# Designing a nanobody against a DUF6673 domain-containing protein

The target is a DUF6673 domain-containing protein: MRANVSGKKIDSIRVDTGVKKIEVNDEGETISLNFADQSFPARYFAMVDEFQAQQDVFRQEAEQLDREREEKKLSEYDHSRKVAAFNLKIHEFFKDRVDGLFGEGTCRKVFGDIVPSLDLYVDFINQLAPYFEKYSKERQKKLMQKYNPKRKGNV

The starting nanobody, numbered sequentially along its chain: QWQLVESGGGLVQAGGSLRLSCTASGFKLNLNDVGWYRQTAGNEREWVAFISSRGKTDYADSVEGRFTISRDNAKNTVYLQMNSLKPEDTAVYYCAASMIGTRYYIGAAYWGQGTPVTVSS

The two are predicted to dock like this:
Amino acid sequence: MRANVSGKKIDSIRVDTGVKKIEVNDEGETISLNFADQSFPARYFAMVDEFQAQQDVFRQEAEQLDREREEKKLSEYDHSRKVAAFNLKIHEFFKDRVDGLFGEGTCRKVFGDIVPSLDLYVDFINQLAPYFEKYSKERQKKLMQKYNPKRKGNV
Amino acid sequence: QWQLVESGGGLVQAGGSLRLSCTASGFKLNLNDVGWYRQTAGNEREWVAFISSRGKTDYADSVEGRFTISRDNAKNTVYLQMNSLKPEDTAVYYCAASMIGTRYYIGAAYWGQGTPVTVSS
């Protein structure tokens, strides 16, 4: 029974939203997987799909940087400036999708106050994927148990 | 989930052959450059072989002429055919796929969990 500030009883209704929390830093901050939210799995798969679709575009841009270095004989300094800008572009792409899925500030929780390299985003997605699969299966199992038809009598 | 899974390792006599496989799940491997690496206890991973997304290959001097890397994009798999095996080829073999990487740009890598190979004399 929950009471308000004055100590009086307040009627309440609670539903099981099925939210699963995963700790992402040493301070105990979490991200949430909400499988009762039907949009969450769709947004997760959209994020993965957008990464796959964008991979070829990013690779073509990296090949263009290679060609500029070779053909224009860019100094190591000038090439490094272009690579740094490209790394920020990739980071903003991933940050927007991760924060969009889990909420503003998620990348700061996961990676700290840095601009993470691409390999850290890959590591995060790979560590997250088993939990997504596990809890998606648990949700399906609970729903199947609710809607499993009763057997009608034997022949 | 984005995974690489190696298979095909095992125990083999010197002079024998093994074929290792590296299969991707959760992503298409055809856009990736792929390398095989090997590691013995207490040492850093040693590069063994490379195949680009376009099929260009390269090998470490210690295995050239004995090992062949190939890809089958329809099966989402890269192979390492290892012939004329020697006891010094004993190691855990890992595959890695480079994402977005080019000659002058280092992308990310997906790594497998490794498959052990033991070559007995």

All structures and effects on binding below are a prediction model's presumably reasonable guesses, not measurements.

## Trial 1

Q: What do Ala108Ile and Tyr110Lys do in the binder's CDR3 loop?

A: Computed binding goes down sharply. At the start, Ala108 rests against target Leu118 and Asp119, and Tyr110 against target Val122. The mutant has no reliable placement. Isoleucine may crowd a tight spot, or charged lysine may suit the valine poorly. The starting design stays.

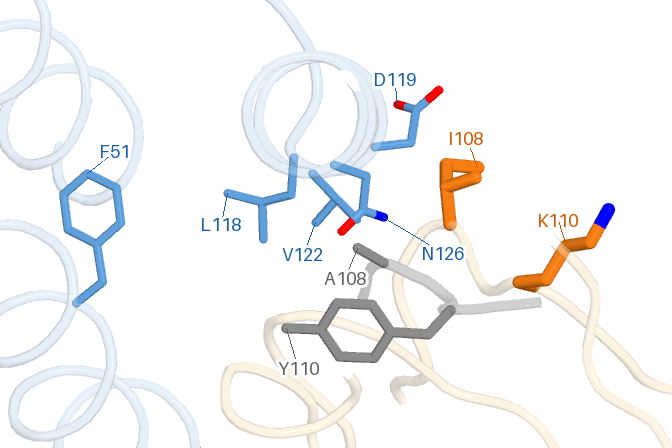
Ala108Ile and Tyr110Lys near target Leu118, Asp119 and Val122, with old side chains gray, new ones orange and target residues blue. Throughout, dashed lines are the polar contacts of just the one model drawn; only those that persist from model to model count as bonds in the text.

## Trial 2

Q: How does the binder fare with Leu31Ser in CDR1 and Met99Leu in CDR3?

A: The pair is disfavored by the calculation and dropped. Leu31 has no consistent partner beforehand, while Met99 lies against target Gln55. The mutant's position is uncertain, so it is only a guess that branched leucine fits less well than long, flexible methionine.

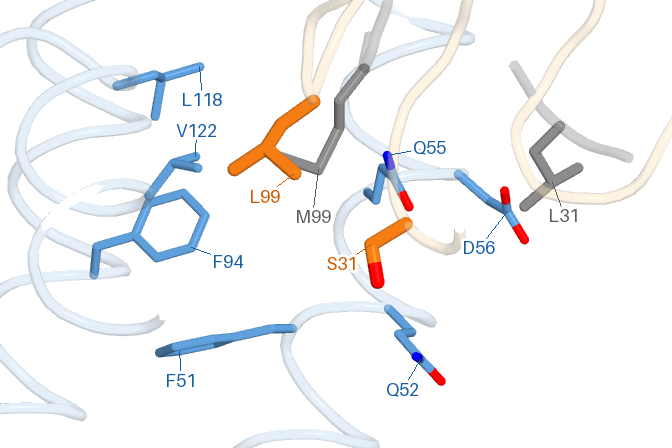
Met99Leu and Leu31Ser with target Phe51, Gln52, Gln55 and Phe94.

## Trial 3

Q: What follows from Ser53Pro in CDR2 and Tyr104Arg in CDR3?

A: They are predicted to be very harmful, and no dependable complex emerges. Proline lacks the hydroxyl available to Ser53 for its hydrogen bond with target Arg59. Tyr104 lies along target Asp66, Arg69 and Glu70, hydrogen bonding to both acids. Arginine might seem a match for those acids, but it gives up the ring and could repel the target's Arg69.

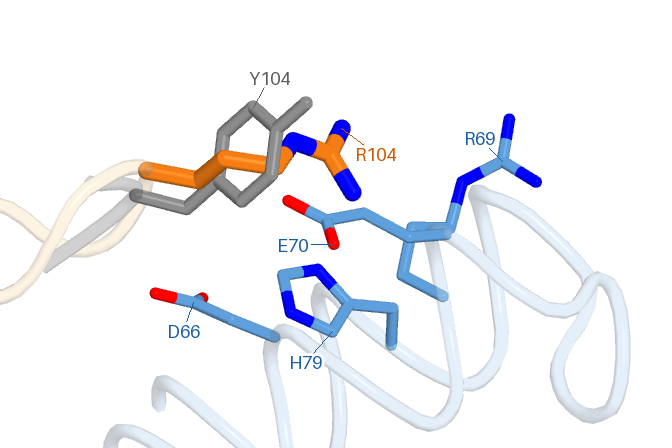
Tyr104Arg beside target Asp66, Arg69 and Glu70.

## Trial 4

Q: What about Leu31Asp in CDR1 with Arg103Lys in CDR3?

A: Computed binding goes down. Arg103 forms a salt bridge with target Glu70 and a backbone hydrogen bond with target Asp66, both of which lysine could in principle keep. The new charge at binder position 31 may be the cost, but the mutant is placed too uncertainly to tell.

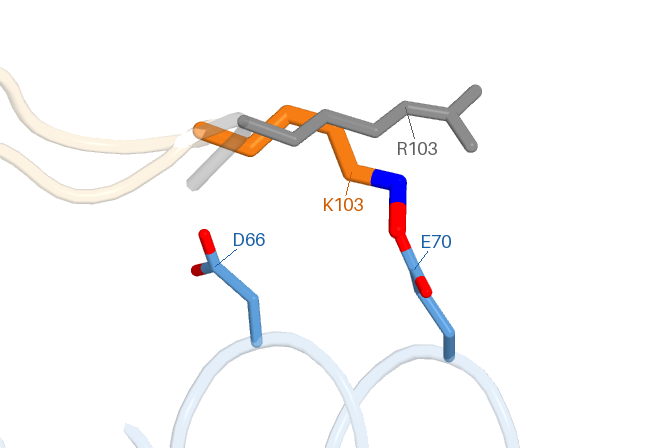
Arg103Lys with target Asp66 and Glu70.

## Trial 5

Q: How do the CDR3 mutations Arg103Ser and Tyr105Met turn out?

A: The calculation strongly disfavors them and finds no convincing bound arrangement. Serine cannot keep the salt bridge to target Glu70. Tyr105 fills a largely hydrophobic patch of target Ala62, Val83, Phe86, Asn87 and Ile90, hydrogen bonding to the asparagine. Methionine is greasy but has neither ring nor hydroxyl, so either mutation could be responsible.

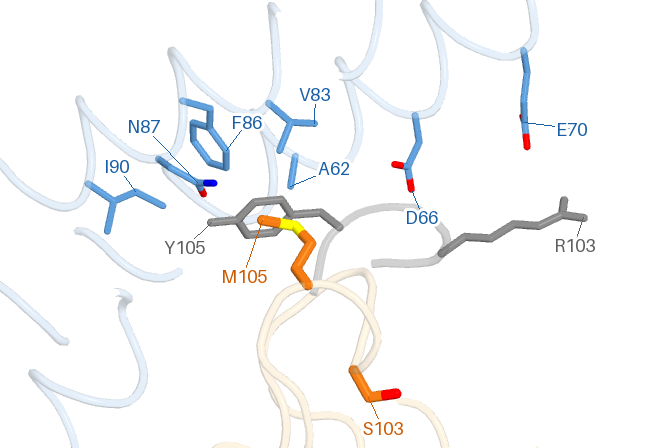
Tyr105Met and Arg103Ser laid onto the earlier design's pose, near target Glu70, Phe86 and Asn87.

## Trial 6

Q: What happens with Asp33Trp in CDR1 and Tyr104Gln in CDR3?

A: Computed binding falls steeply, and the binder's placement becomes unclear. Asp33 pairs with the positive charge of target Arg59, a salt bridge that tryptophan cannot make. Glutamine can hydrogen bond, but probably covers target Asp66, Arg69 and Glu70 less well than tyrosine's flat ring.

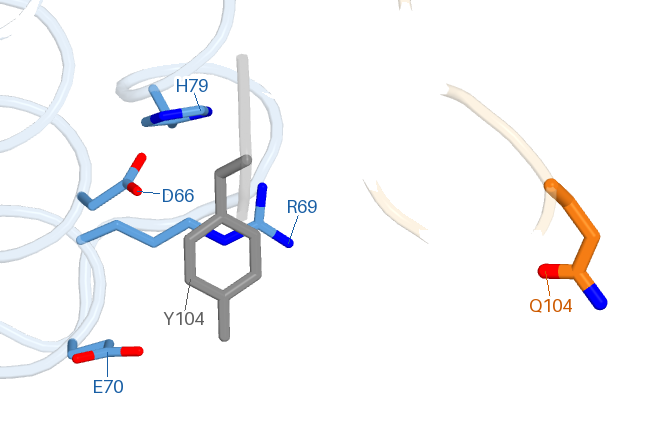
Tyr104Gln overlaid on the earlier pose, with target Asp66, Arg69 and Glu70.

## Trial 7

Q: What comes of adding aromatics through Asp33Tyr in CDR1 and Arg54Phe in CDR2?

A: This pair is heavily disfavored by the calculation. Arg54 has no lasting contact at this stage, so losing the salt bridge from binder Asp33 to target Arg59 is the likelier cause. There is no trustworthy mutant complex against which to check that.

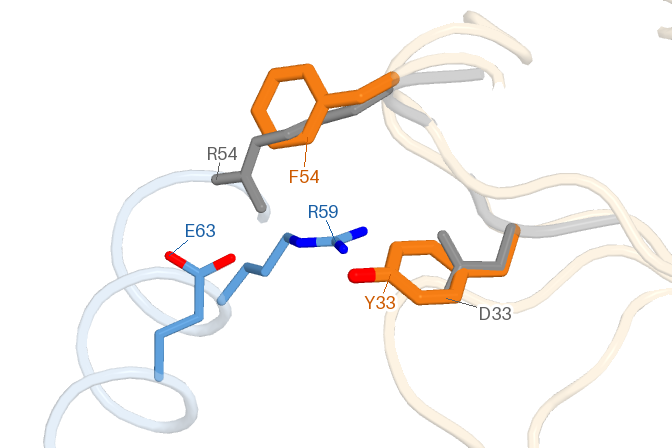
Asp33Tyr and Arg54Phe superimposed on the earlier pose, near target Arg59 and Glu63.

## Trial 8

Q: How does the binder respond to Lys28Arg in CDR1 and Thr102Ile in CDR3?

A: The predicted harm is large, and the starting design remains the best design so far. Lys28 only grazes target Gln52. Thr102 sits against target Ala62 and Glu63 and hydrogen bonds to target Asp66. The mutant finds no settled position, perhaps because isoleucine puts hydrocarbon between acids where threonine offers a hydroxyl.

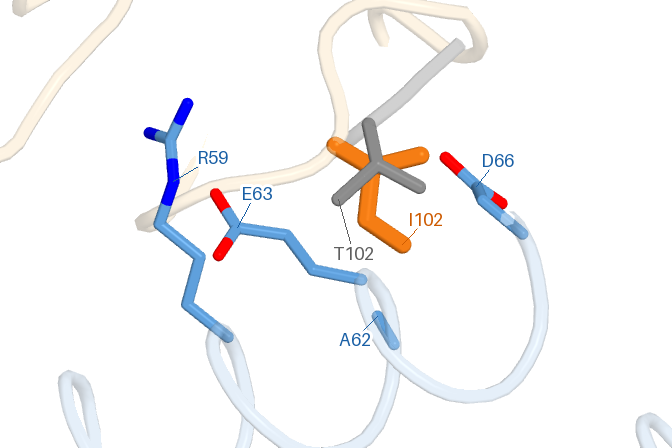
Thr102Ile laid onto the earlier pose, among target Ala62, Glu63 and Asp66.

## Trial 9

Q: What do Met99Trp and Arg103Lys do in CDR3?

A: Computed binding goes up, and both mutations enter the best design so far. Where methionine meets only target Gln55, tryptophan also reaches target Phe51, Phe58, Phe94, Leu118 and Val122, and adds a backbone hydrogen bond to the glutamine. Lys103 keeps arginine's bonds to target Asp66 and Glu70, so the gain plausibly comes from the broad indole filling a hydrophobic pocket. Binder Leu31 and Ser53 also gain hydrogen bonds to target Gln55, while the binder's N-terminus loses some packing.

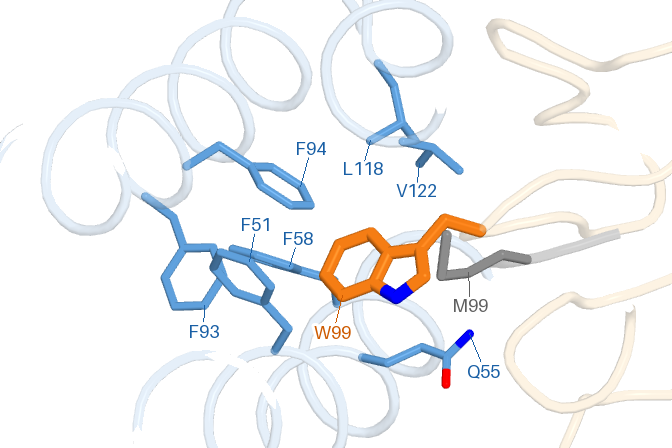
Met99Trp among target Phe51, Gln55, Phe58, Phe94 and Leu118.

## Trial 10

Q: What is the effect of Tyr104His and Tyr105Val, neighbors in CDR3?

A: They are strongly disfavored by the calculation and set aside. Histidine still touches target Asp66 and Glu70, but loses the hydrogen bonds and the contact with target Arg69. Valine makes no consistent contact, probably being too short to reach target Val83, Phe86 and Asn87. Binder Lys103 also loses its bonds, suggesting that the tyrosines hold this stretch of loop in place.

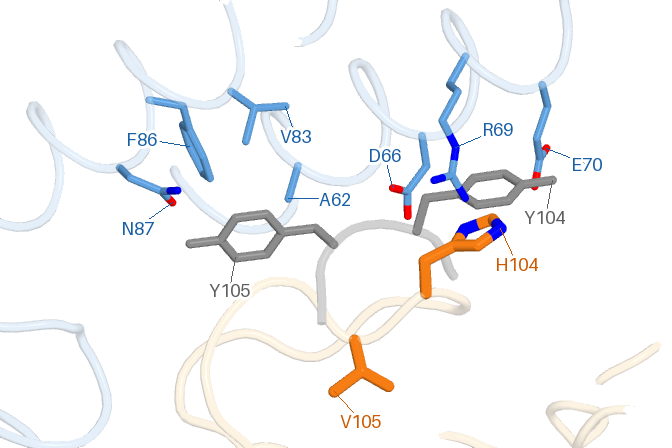
Tyr104His and Tyr105Val with target Asp66, Glu70, Phe86 and Asn87.

## Trial 11

Q: How do Asn32Leu in CDR1 and Ala108Gly in CDR3 fare?

A: The pair is predicted to be helpful and joins the best design so far. Asn32 only brushes target Gln55, whereas leucine settles against target Val122, a hydrophobic match that may explain the gain. Glycine gives up most of alanine's contact with target Leu118 and Asp119, and could be easing the loop's shape or simply be tolerated. Binder Tyr105 regains packing against target Asn87, while binder Tyr104 loses its hydrogen bond to target Glu70.

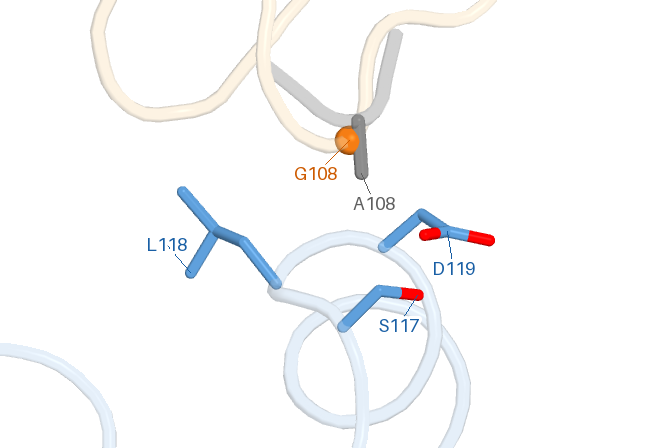
Ala108Gly beside target Ser117, Leu118 and Asp119.

## Trial 12

Q: What if CDR3 takes Trp99Phe and Tyr110Leu?

A: Computed binding drops, so neither is kept. Phenylalanine retains target Phe51, Gln55 and Phe94 but misses Phe58, Ile90 and Leu118, which tryptophan reaches. Tyr110, now resting on target Asp119, gives way to a leucine with no regular partner. New contacts from binder framework residue Trp2 to target Asp119 and Asp123 apparently do not offset these losses.

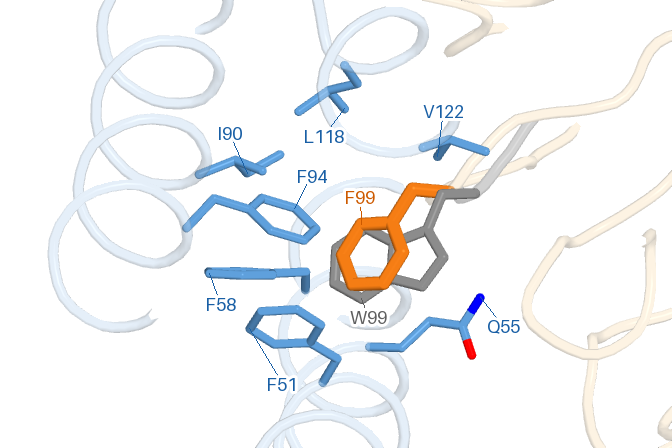
Trp99Phe with target Phe51, Phe58, Ile90, Phe94 and Leu118.

## Trial 13

Q: What results from Ser52Glu in CDR2 and Ile100Val in CDR3?

A: They are predicted to be harmless but bring no clear gain, and are not carried forward. Ser52 touches target Arg59. Glutamate adds a salt bridge there, but also comes near the negative charge of target Glu63, so attraction and repulsion may cancel. Valine keeps isoleucine's contacts with target Phe58 and Arg59 while losing Gln55.

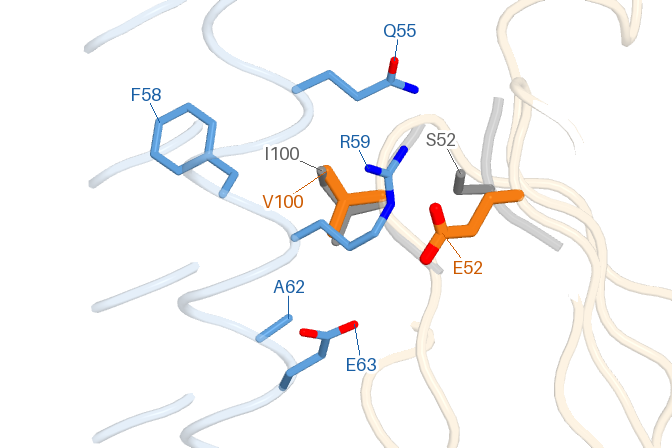
Ile100Val and Ser52Glu near target Phe58, Arg59 and Glu63.

## Trial 14

Q: Where do Leu32Thr in CDR1 and Arg54Tyr in CDR2 lead?

A: The calculation disfavors them. The smaller, more polar threonine loses leucine's hold on target Val122. Arg54 by now forms a salt bridge with target Asp56, which tyrosine trades for packing against target Arg59. Either the hydrophobic contact or the charge pair could account for the decline.

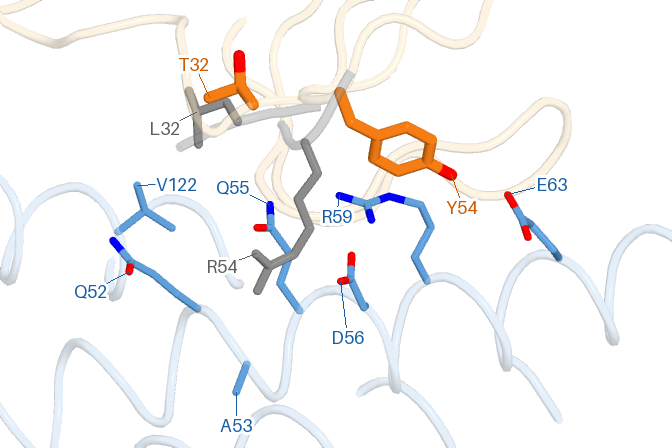
Arg54Tyr and Leu32Thr with target Asp56, Arg59 and Val122.

## Trial 15

Q: What about Ser52Met in CDR2 together with Tyr104Asn in CDR3?

A: This combination is predicted to be harmful. Methionine touches target Arg59 as serine does. Asparagine keeps its contact and backbone hydrogen bond with target Asp66, but falls short of target Arg69 and Glu70. The missing ring is the likelier cause, although binder Arg54 also loses packing against target Asp56.

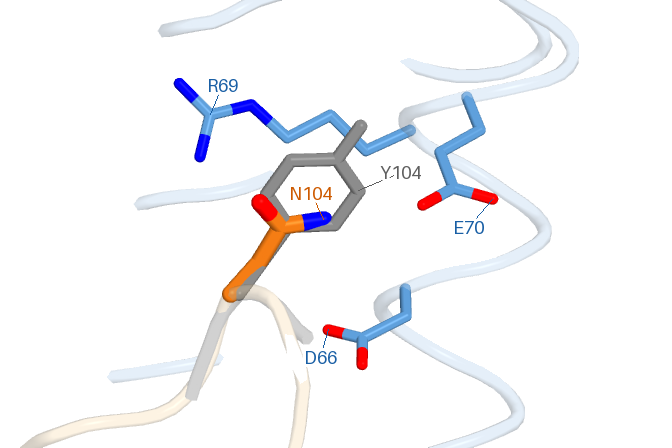
Tyr104Asn next to target Asp66, Arg69 and Glu70.

## Trial 16

Q: How do Trp99Leu and Lys103Arg play out in CDR3?

A: Computed binding goes down. Leucine keeps the backbone bond to target Gln55 and touches target Phe94 and Leu118, but loses Phe51, Phe58 and Ile90. Arginine preserves lysine's bonds to target Asp66 and Glu70, which points to an underfilled pocket around binder position 99.

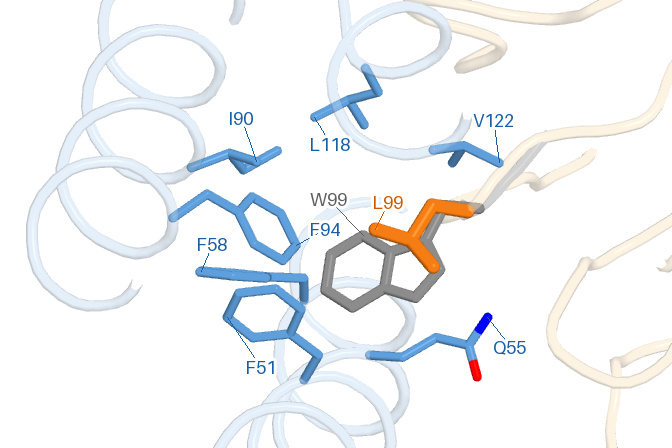
Trp99Leu among target Phe51, Phe58, Phe94 and Leu118.

## Trial 17

Q: And what do Trp99Val and Lys103His do at the same positions?

A: They are strongly disfavored by the calculation. Valine keeps the backbone bond to target Gln55 but packs only against target Phe51 and Leu118. Histidine, mostly neutral, loses the salt bridge to target Glu70 and hardly reaches Asp66. The binder shifts, making new CDR1 and CDR2 contacts while its Tyr105 leaves target Ala62 and Phe86. Weakening both anchors together may let it slide.

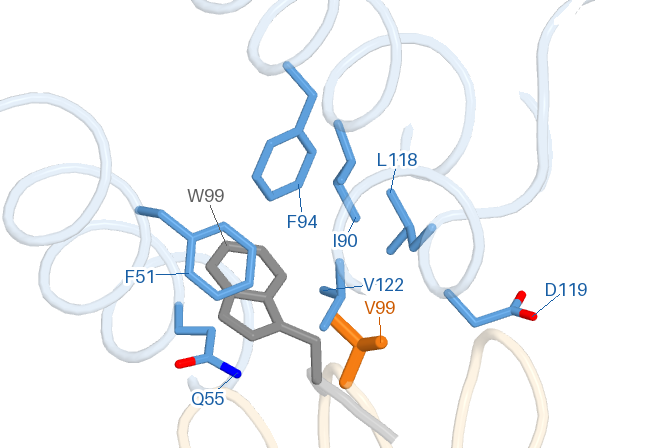
Trp99Val with target Phe51, Gln55 and Leu118.

## Trial 18

Q: What happens with Asp33Thr in CDR1 and Thr102Ser in CDR3?

A: Computed binding declines, and the pair is dropped. Neutral Thr33 loses the salt bridge to target Arg59 and scarcely touches it. Ser102 keeps the contact with target Ala62 and the hydrogen bond to Asp66 but, lacking a methyl group, no longer meets target Glu63. Binder Ile100 repacks toward target Phe86, Ile90 and Leu118, apparently without making up the difference.

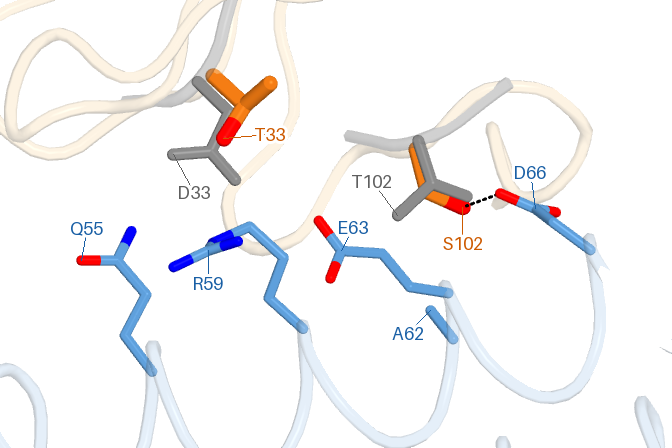
Thr102Ser and Asp33Thr near target Arg59, Ala62, Glu63 and Asp66.

## The final design

The best design overall comes from trial 11 and carries Asn32Leu, Met99Trp, Arg103Lys and Ala108Gly. The calculation strongly favors it over the start, with moderate confidence in the predicted interface.

Its sequence: QWQLVESGGGLVQAGGSLRLSCTASGFKLNLLDVGWYRQTAGNEREWVAFISSRGKTDYADSVEGRFTISRDNAKNTVYLQMNSLKPEDTAVYYCAASWIGTKYYIGGAYWGQGTPVTVSS

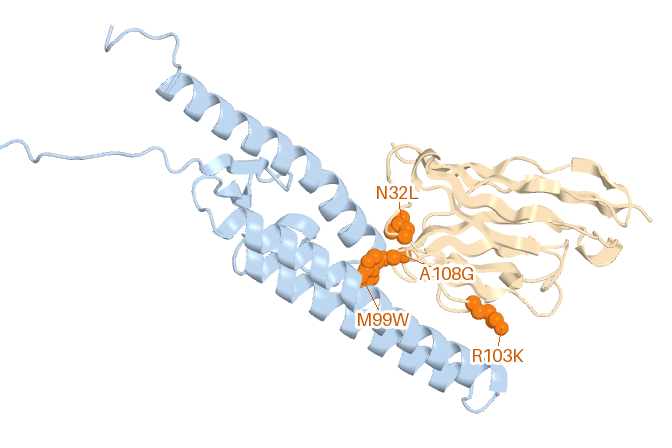
The whole final complex, with the target pale blue, the binder pale orange and side chains that differ from the start as orange spheres.

## What this target wants from a binder

Because the mutations come in pairs, preferences at single positions are inferences. The predictions favor a large aromatic at binder position 99, where tryptophan fills the pocket of target Phe51, Phe58, Ile90, Phe94 and Leu118 better than any smaller residue tried. They also favor binder Tyr104 lying across target Asp66, Arg69 and Glu70, and binder Tyr105 reaching target Val83, Phe86 and Asn87. A hydrophobic Leu32 on the binder appears to suit target Val122.

Around this packing, the predictions favor matched polar groups: binder Asp33 opposite target Arg59, binder Arg54 opposite target Asp56, lysine or arginine at binder position 103 for target Glu70, and the hydroxyl of binder Thr102 for target Asp66. Binder positions 52 and 100 appear to allow some variation, and glycine is accepted at 108. The changes to avoid, by these predictions, are shrinking the binder's aromatics at 99, 104 and 105, removing its paired charges, and replacing its Thr102 with a purely hydrophobic side chain.